The target is DNA-directed RNA polymerase III subunit RPC6 from Plasmodium falciparum.

Target sequence: MLEAISIDSLEEIYEKKKKGKLKRNEIVYALNILENARACSIKNENNTIITRMRNEQVTKKLKELSDIDFLIFTKVENSQNNGIWTADLRKQTKLLIHQVQKGVKLLCENKLIKQVNNIHVKNRKMYILYDLEASEKVSQN

Starting minibinder: SEEEKEEALVPKLVNFFLRVFVSISDEDEKEFKLSKKARKALKKAIKKLKEAKKNGATVENVADVIEILINYFKQ

In silico complex, binder last:
């Protein structure tokens, strides 16, 4: 996953080379085109709009997912290195436990997420993005 | 520095835009959702992005793509 890019950075690039101001709603519209392709995420963080671009392999896999499985993926993605428990996935998605269990199984099989174990909490399953390293607080694999 | 971050970002943006625009173009060939003008602009953008990838991406390349996005894909 690429580092976060602020909308201000994209505006600056445009305005350096073009004779005109870029309206914020125009660049947001352009970013929404990319987000609908599941190629990036857009979030408002600290009064700044941030886009995070996904790599090609991840994007291709995400485009094949159902809306339900994509929702589960986004919750795991938002947890970053801290990870997310199956119970919290159920709470945040409001899906049935069967849907969550089926979705995480599929996402793991596709190498989009991975299960991690916390040495201190043995009977609970936690998930992070496949390519991330769990924080010291979480992973003892 | 700000300039070093921009120089590293530009090739990544070119690669990202290229693959997303190719994906949109492939869907349009099946779904025909884009206007004729938008389709033509998309094909121009893809051609510019391929050339930029081959010859070394510049800030101007990214600015051109942003211009295409805001002017020709507007609904």
């Amino acid at each position: 996953m690429l580092e976060a890019i602020s909308i201000d950075s994209l505006e600056e690039i445009y305005e350096k080379k073009k004779k005109g101001k870029l309206k914020r709603n125009e660049i947001v519209y352009a970013l929404n085109i990319l987000e609908n392709a599941r190629a990036c995420s857009i979030k408002n963080e600290n009064n700044t709009i941030i886009t995070r671009m996904r790599n090609e392999q991840v994007t291709k896999k995400l485009k094949e997912l159902s809306d339900i499985d994509f929702l589960i993926f986004t919750k795991v993605e938002n947890s970053q290195n801290n990870g997310i428990w199956t119970a919290d996935l159920r709470k945040q998605t409001k899906l049935l436990i069967h849907q969550v269990q089926k979705g995480v199984k599929l996402l793991c099989e596709n190498k989009l997420i991975k299960q991690v174990n916390n040495i201190h909490v043995k009977n609970r399953k936690m998930y992070i993005l496949y390519d991330l390293e769990a924080s010291e607080k979480v992973s003892q694999n | 520095s700000e300039e070093e971050k921009e120089e590293a970002l530009v090739p990544k943006l070119v690669n990202f835009f290229l693959r997303v625009f190719v994906s949109i173009s492939d869907e349009d060939e099946k779904e025909f959702k884009l206007s004729k003008k938008a389709r033509k602009a998309l094909k121009k953008a893809i051609k510019k992005l391929k050339e930029a990838k081959k010859n070394g991406a510049t800030v101007e390349n990214v600015a051109d793509v942003i211009e295409i996005l805001i002017n020709y894909f507007k609904q």

All structures and binding effects here are computed predictions, not measurements.

The first candidate is K12I+V59A. Binder Lys12, in helix 1, has no steady partner, while Val59, in helix 3, rests against target Ile13 and Lys17. The interface is predicted to be more stable, and this candidate becomes the parent for further mutations. Ile12 takes over contact with target Met53 from binder Leu13, and Ala59 keeps only target Lys17. A nonpolar neighbour plausibly suits the methionine, though neither mutation is tested alone.

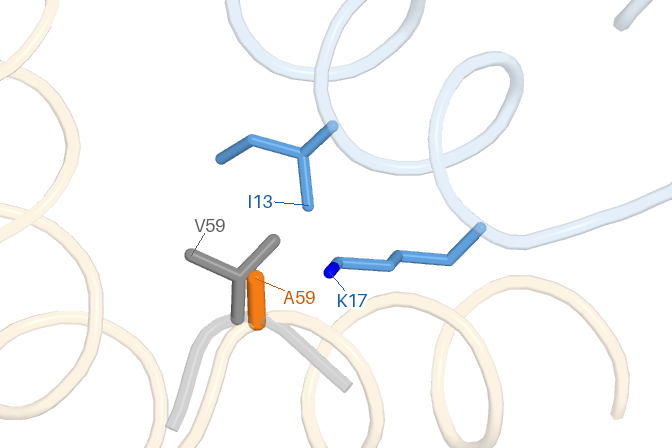
V59A beside target Ile13 and Lys17, with the old side chain gray, the new one orange and target residues blue. Here and below, any dashes link polar atoms that lie close in one sampled model; a bond that most other predictions lack is treated as absent in the text.

R19E+V20I alters helix 1. Binder Arg19 hydrogen-bonds to the target's Arg54 backbone and Thr59 and lies against its Glu56, while binder Val20 touches target Leu34 and Ala39. Predicted binding is severely impaired. No reliable bound arrangement emerges, perhaps because glutamate cannot donate arginine's hydrogen bonds and brings negative charge toward Glu56.

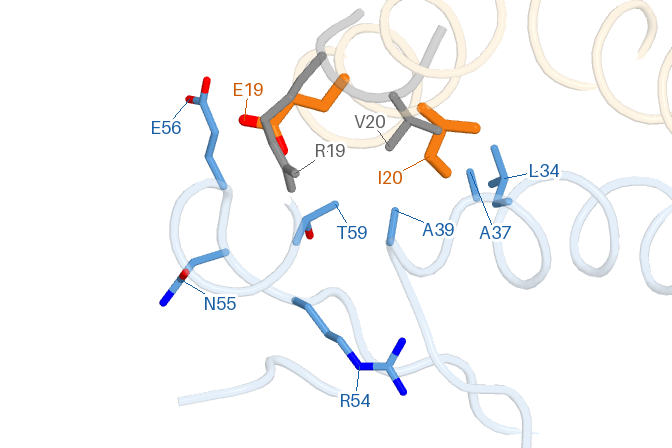
R19E+V20I overlaid on the parent's pose, near target Leu34, Ala39, Arg54 and Glu56.

In E6Y+I66Q, binder Glu6 starts out paired with target Lys16 and near the like-charged target Glu12, and binder Ile66 sits against target Leu10 and Tyr14. The modelled hold on the target is far looser. The binder's placement is uncertain; a lost salt bridge and a polar amide in a hydrophobic patch could both contribute.

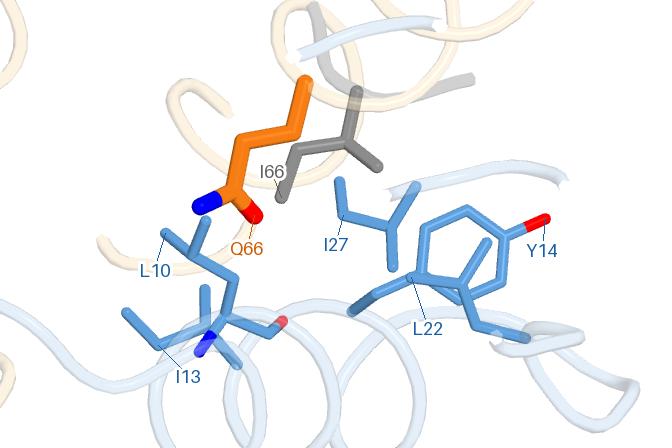
I66Q overlaid on the parent's pose, among target Leu10, Tyr14 and Leu22.

A63K replaces a helix 3 alanine nestled against target Tyr14, Lys17 and Lys18. The interface is expected to be much less stable. The new contacts cannot be trusted, but lysine is probably too long for this spot and repelled by the target's lysines.

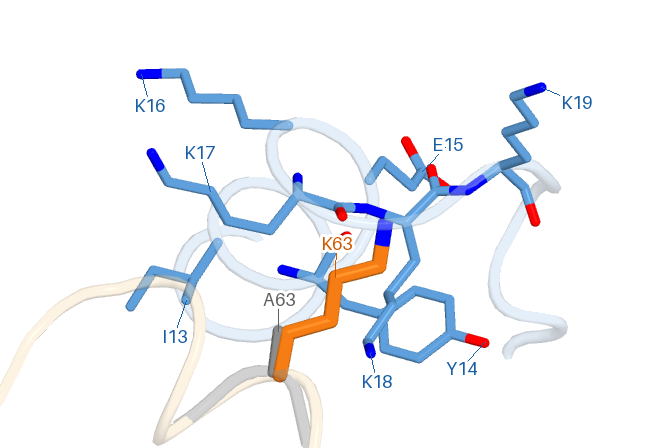
A63K on the parent's pose, beside target Tyr14, Lys17 and Lys18.

F16G+E60Q changes binder Phe16, which covers target Ala39 and Met53, and binder Glu60, which just grazes target Lys17. Computed binding is greatly weakened, with no dependable docking. Losing the aromatic ring seems the likelier cause, although this pair does not separate the two.

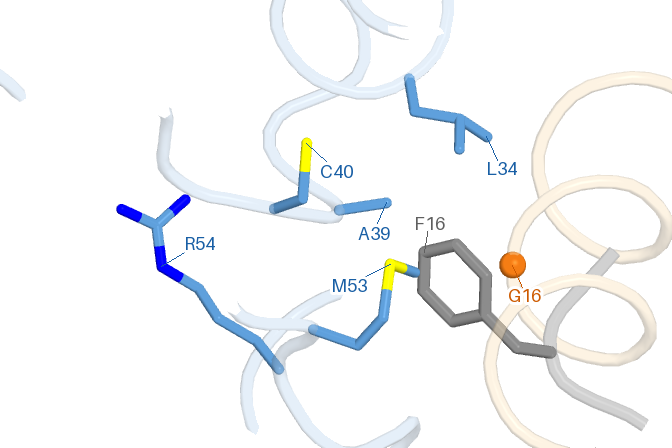
F16G with target Ala39, Cys40 and Met53.

Next is L9K+F73M. Binder Leu9 leans on target Ile5, and Phe73, in the binder's terminal loop, on target Tyr29 and Ile33. The predicted grip is much looser. The complex is poorly defined, possibly because a charge replaces one nonpolar contact and a flexible chain replaces a flat ring at the other.

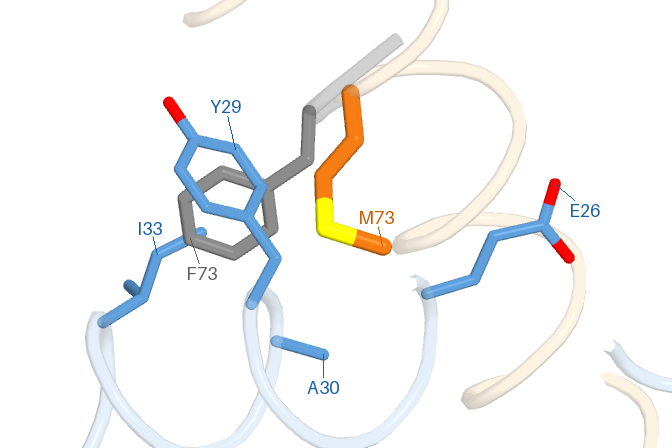
F73M next to target Tyr29, Ala30 and Ile33.

I24Y+I66S exchanges binder Ile24, which touches target Ala37, and binder Ile66, which touches target Leu10 and Tyr14. The modelled interface is far less stable and has no clear geometry. Tyrosine may crowd its site, or serine may be too small and polar for position 66.

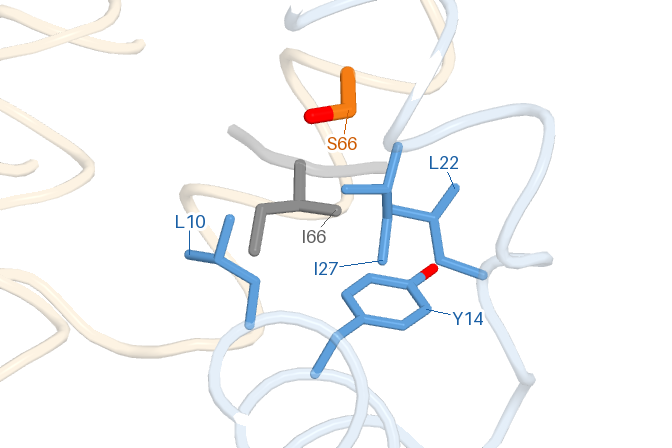
I66S amid target Leu10, Tyr14, Leu22 and Ile27.

With F17N+K74Q, the binder replaces Phe17, in contact with target Leu34, and Lys74, which only brushes target Glu26. Binding is predicted to suffer heavily. The binder finds no convincing position, plausibly because asparagine cannot replace the ring's hydrophobic packing, though the mutations are not tested separately.

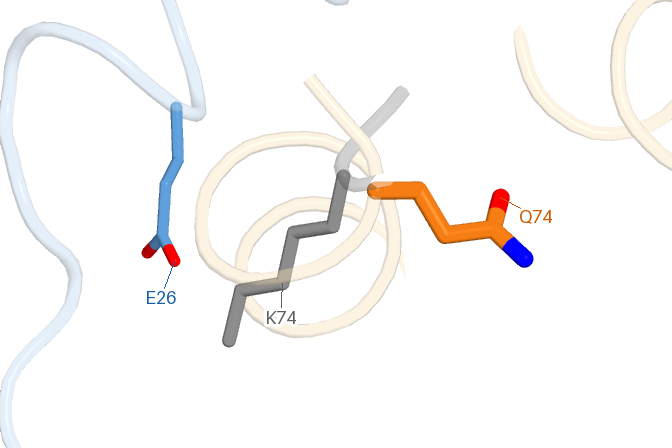
K74Q superimposed on the parent's pose, with target Glu26.

I66L+E67D changes neighbours in helix 3. Binder Ile66 meets target Leu10 and Tyr14, and binder Glu67 lies along target Lys18 in a salt bridge. The computed hold is tighter, making this the new parent. Leu66 contacts target Tyr14 and Leu22, while Asp67 keeps the salt bridge and both touches and hydrogen-bonds to Tyr14. Binder Leu69 gains target Leu34, and binder Ala63 loses target Lys17. The pair likely refines the fit around Tyr14 while conserving hydrophobicity and charge.

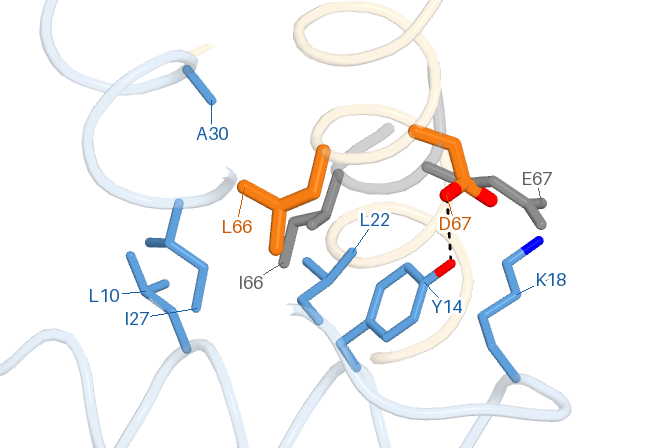
I66L+E67D with target Leu10, Tyr14, Lys18 and Leu22.

R19T replaces the binder arginine that hydrogen-bonds to the target's Arg54 backbone and runs along its Asn55 and Glu56. The predicted interface is much less stable, without a settled binding mode. Threonine is probably too short to reach that backbone.

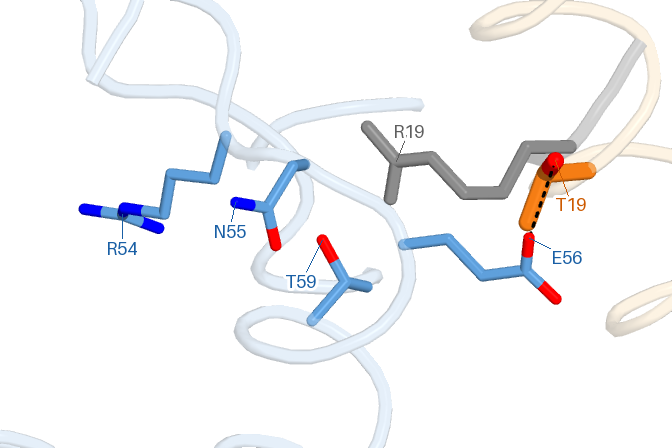
R19T facing target Arg54, Asn55, Glu56 and Thr59.

K74P alters the binder's terminal loop, where Lys74 now rests on target Tyr29 and hydrogen-bonds to it through its own backbone. Predicted binding improves, and this candidate becomes the parent. Pro74 keeps the hydrogen bond, while the packing against Tyr29 passes to binder Gln75. Proline may stiffen the loop in a suitable shape.

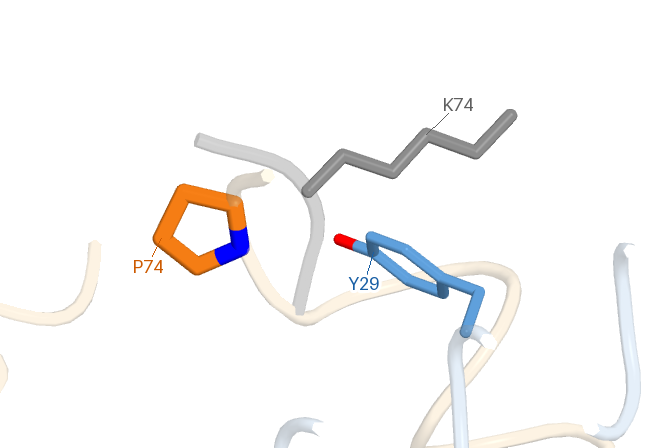
K74P beside target Tyr29.

In F17M+V20G, both original binder residues touch target Leu34, and Val20 also reaches target Ala39. The expected hold is far looser. The binder shifts, leaving Met17 without a steady partner and Gly20 only skimming target Leu34 and Met53. Binder Phe16 trades target Ala39 for Ile5, Leu31 and Thr51, and binder Leu66 and Leu69 lose target Leu22 and Ala30, respectively. Packing around Leu34 seems to help position both helices.

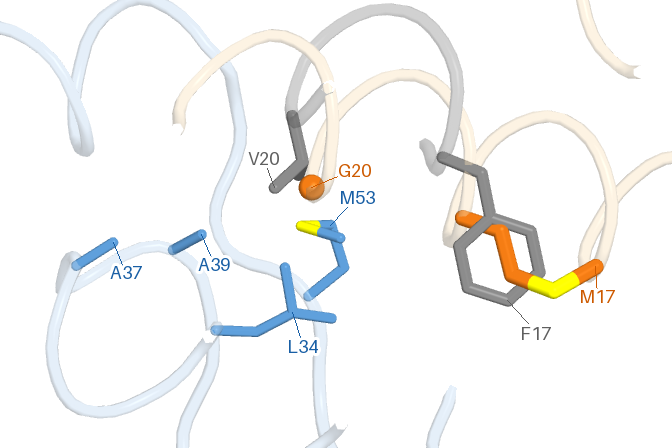
F17M+V20G with target Leu34, Ala37, Ala39 and Met53.

V20G alone changes the binder side chain that meets target Leu34 and Ala39. The computed interface is far less stable, and the placement is unreliable. This mutation is thus predicted to be damaging by itself, probably because glycine leaves a gap and weakens the helix.

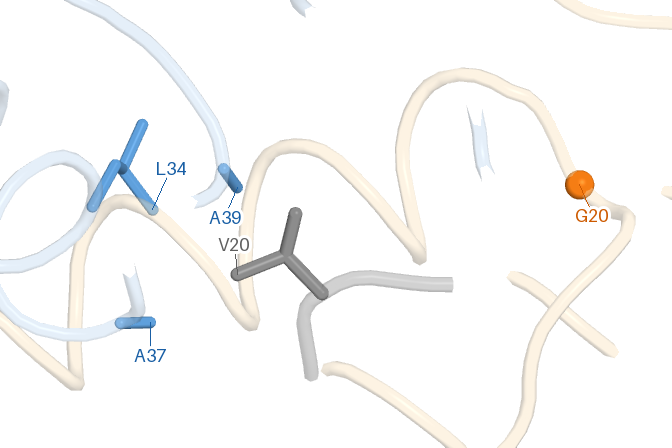
V20G laid over the parent's pose, near target Leu34, Ala37 and Ala39.

F16G, now on its own, replaces the helix 1 ring that lies across target Ala39, Cys40 and Met53. Predicted binding is greatly impaired, and no well-defined complex forms. The loss needs no help from E60Q, which suggests that the ring is a hydrophobic anchor that glycine cannot stand in for.

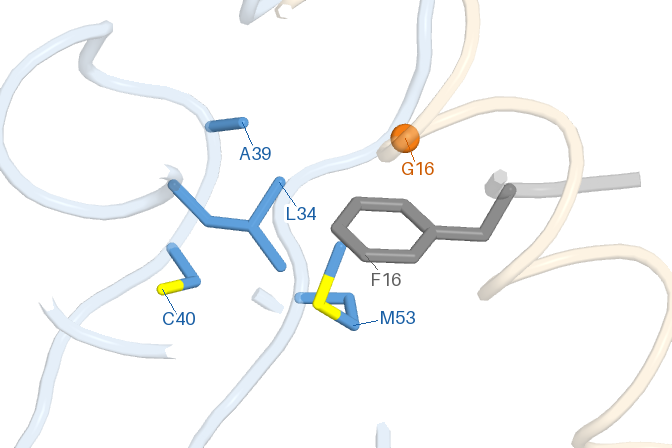
F16G with target Leu34, Ala39, Cys40 and Met53.

V20G+S23V changes binder Val20, against target Leu34 and Ala39, along with binder Ser23, which hydrogen-bonds to target Lys63. The modelled hold is far looser, with no credible complex. Valine's side chain cannot make serine's hydrogen bond, but since V20G suffices for such a loss, little can be learned about position 23.

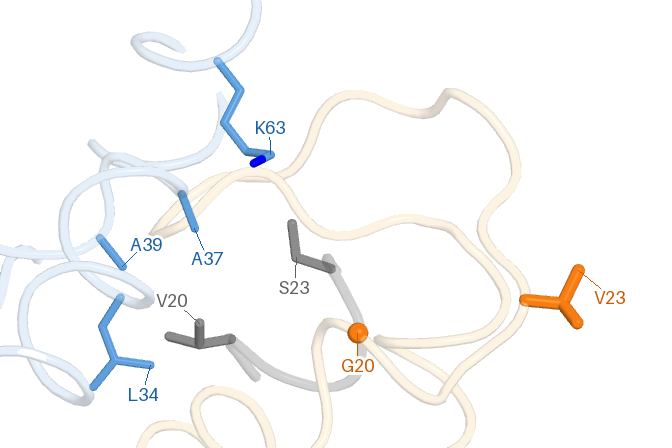
V20G+S23V overlaid on the parent's pose, near target Leu34, Ala37, Ala39 and Lys63.

R19E+V20I is applied to the current parent. Here binder Arg19 hydrogen-bonds to the target's Arg54 backbone and lies along its Asn55 and Glu56, and binder Val20 touches target Leu34 and Ala39. The interface is again predicted to be far less stable, and its geometry is unresolved. Given the result for R19T, losing the arginine is plausibly enough, so the effect of isoleucine at position 20 remains unknown.

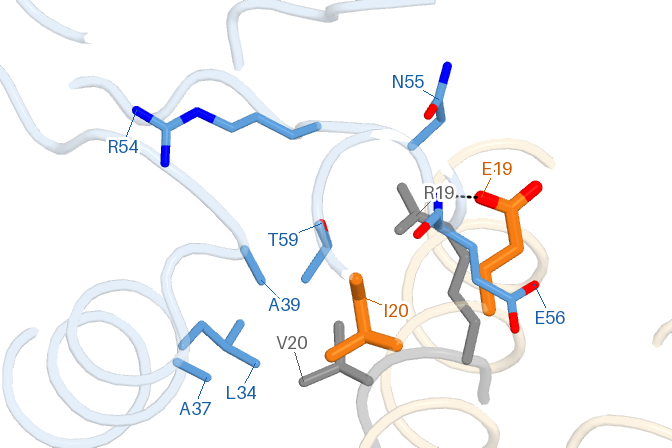
R19E+V20I with target Leu34, Ala39, Arg54, Asn55 and Glu56.

In D64H+Q75I, binder Asp64, in helix 3, starts in a salt bridge with target Lys18, while the binder's terminal Gln75 rests on target Tyr29 and hydrogen-bonds to it through its own backbone. Computed binding is severely impaired, leaving no trustworthy contacts to inspect. A mostly neutral histidine probably forfeits the salt bridge, and a branched isoleucine may sit poorly against Tyr29, but the two effects cannot be separated.

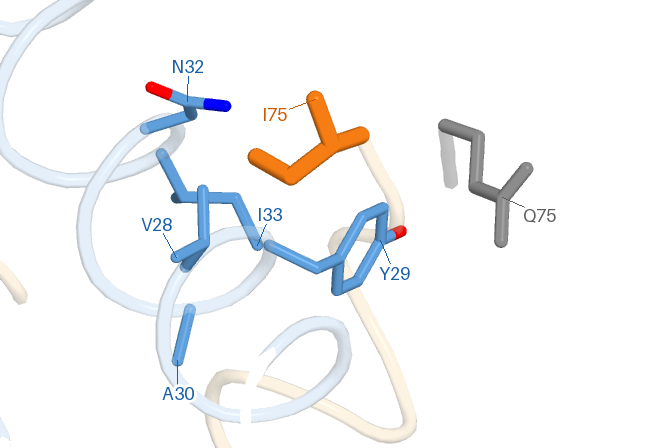
Q75I on the parent's pose, near target Tyr29, Asn32 and Ile33.

The best design overall carries K12I+V59A+I66L+E67D+K74P. It is predicted to bind far better than the starting minibinder, and its interface is modelled with confidence.

Final minibinder: SEEEKEEALVPILVNFFLRVFVSISDEDEKEFKLSKKARKALKKAIKKLKEAKKNGATAENVADVLDILINYFPQ

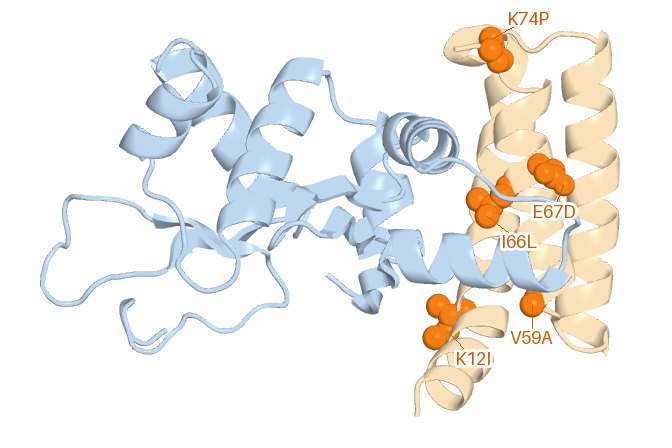
The whole final complex, with the target pale blue, the binder pale orange and side chains that differ from the start as orange spheres.

Against this target, the predictions favor a hydrophobic face on binder helix 1 that covers target Leu34, Ala39 and Met53. Single mutations give the clearest support for a large ring at Phe16, a nonpolar side chain at Val20, and a long hydrogen-bond donor at Arg19 that reaches the target's Arg54 backbone. Nonpolar residues at binder positions 9, 12 and 17 also appear favored, though that evidence comes only from paired mutations.

On helix 3, the predictions favor a small residue at binder position 63, leucine at 66 against target Tyr14 and Leu22, and acids at 64 and 67 facing target Lys18. Of these, only position 63 is tested alone. In the binder's terminal loop, proline is favored at 74, where the backbone hydrogen-bonds to target Tyr29, with Phe73 and Gln75 retained on either side.

The changes the predictions most clearly disfavor are glycine at binder position 16 or 20, a short side chain at 19, and lysine at 63 beside the target's own lysines. An acid at 19 and polar residues at 66 are probably best avoided too.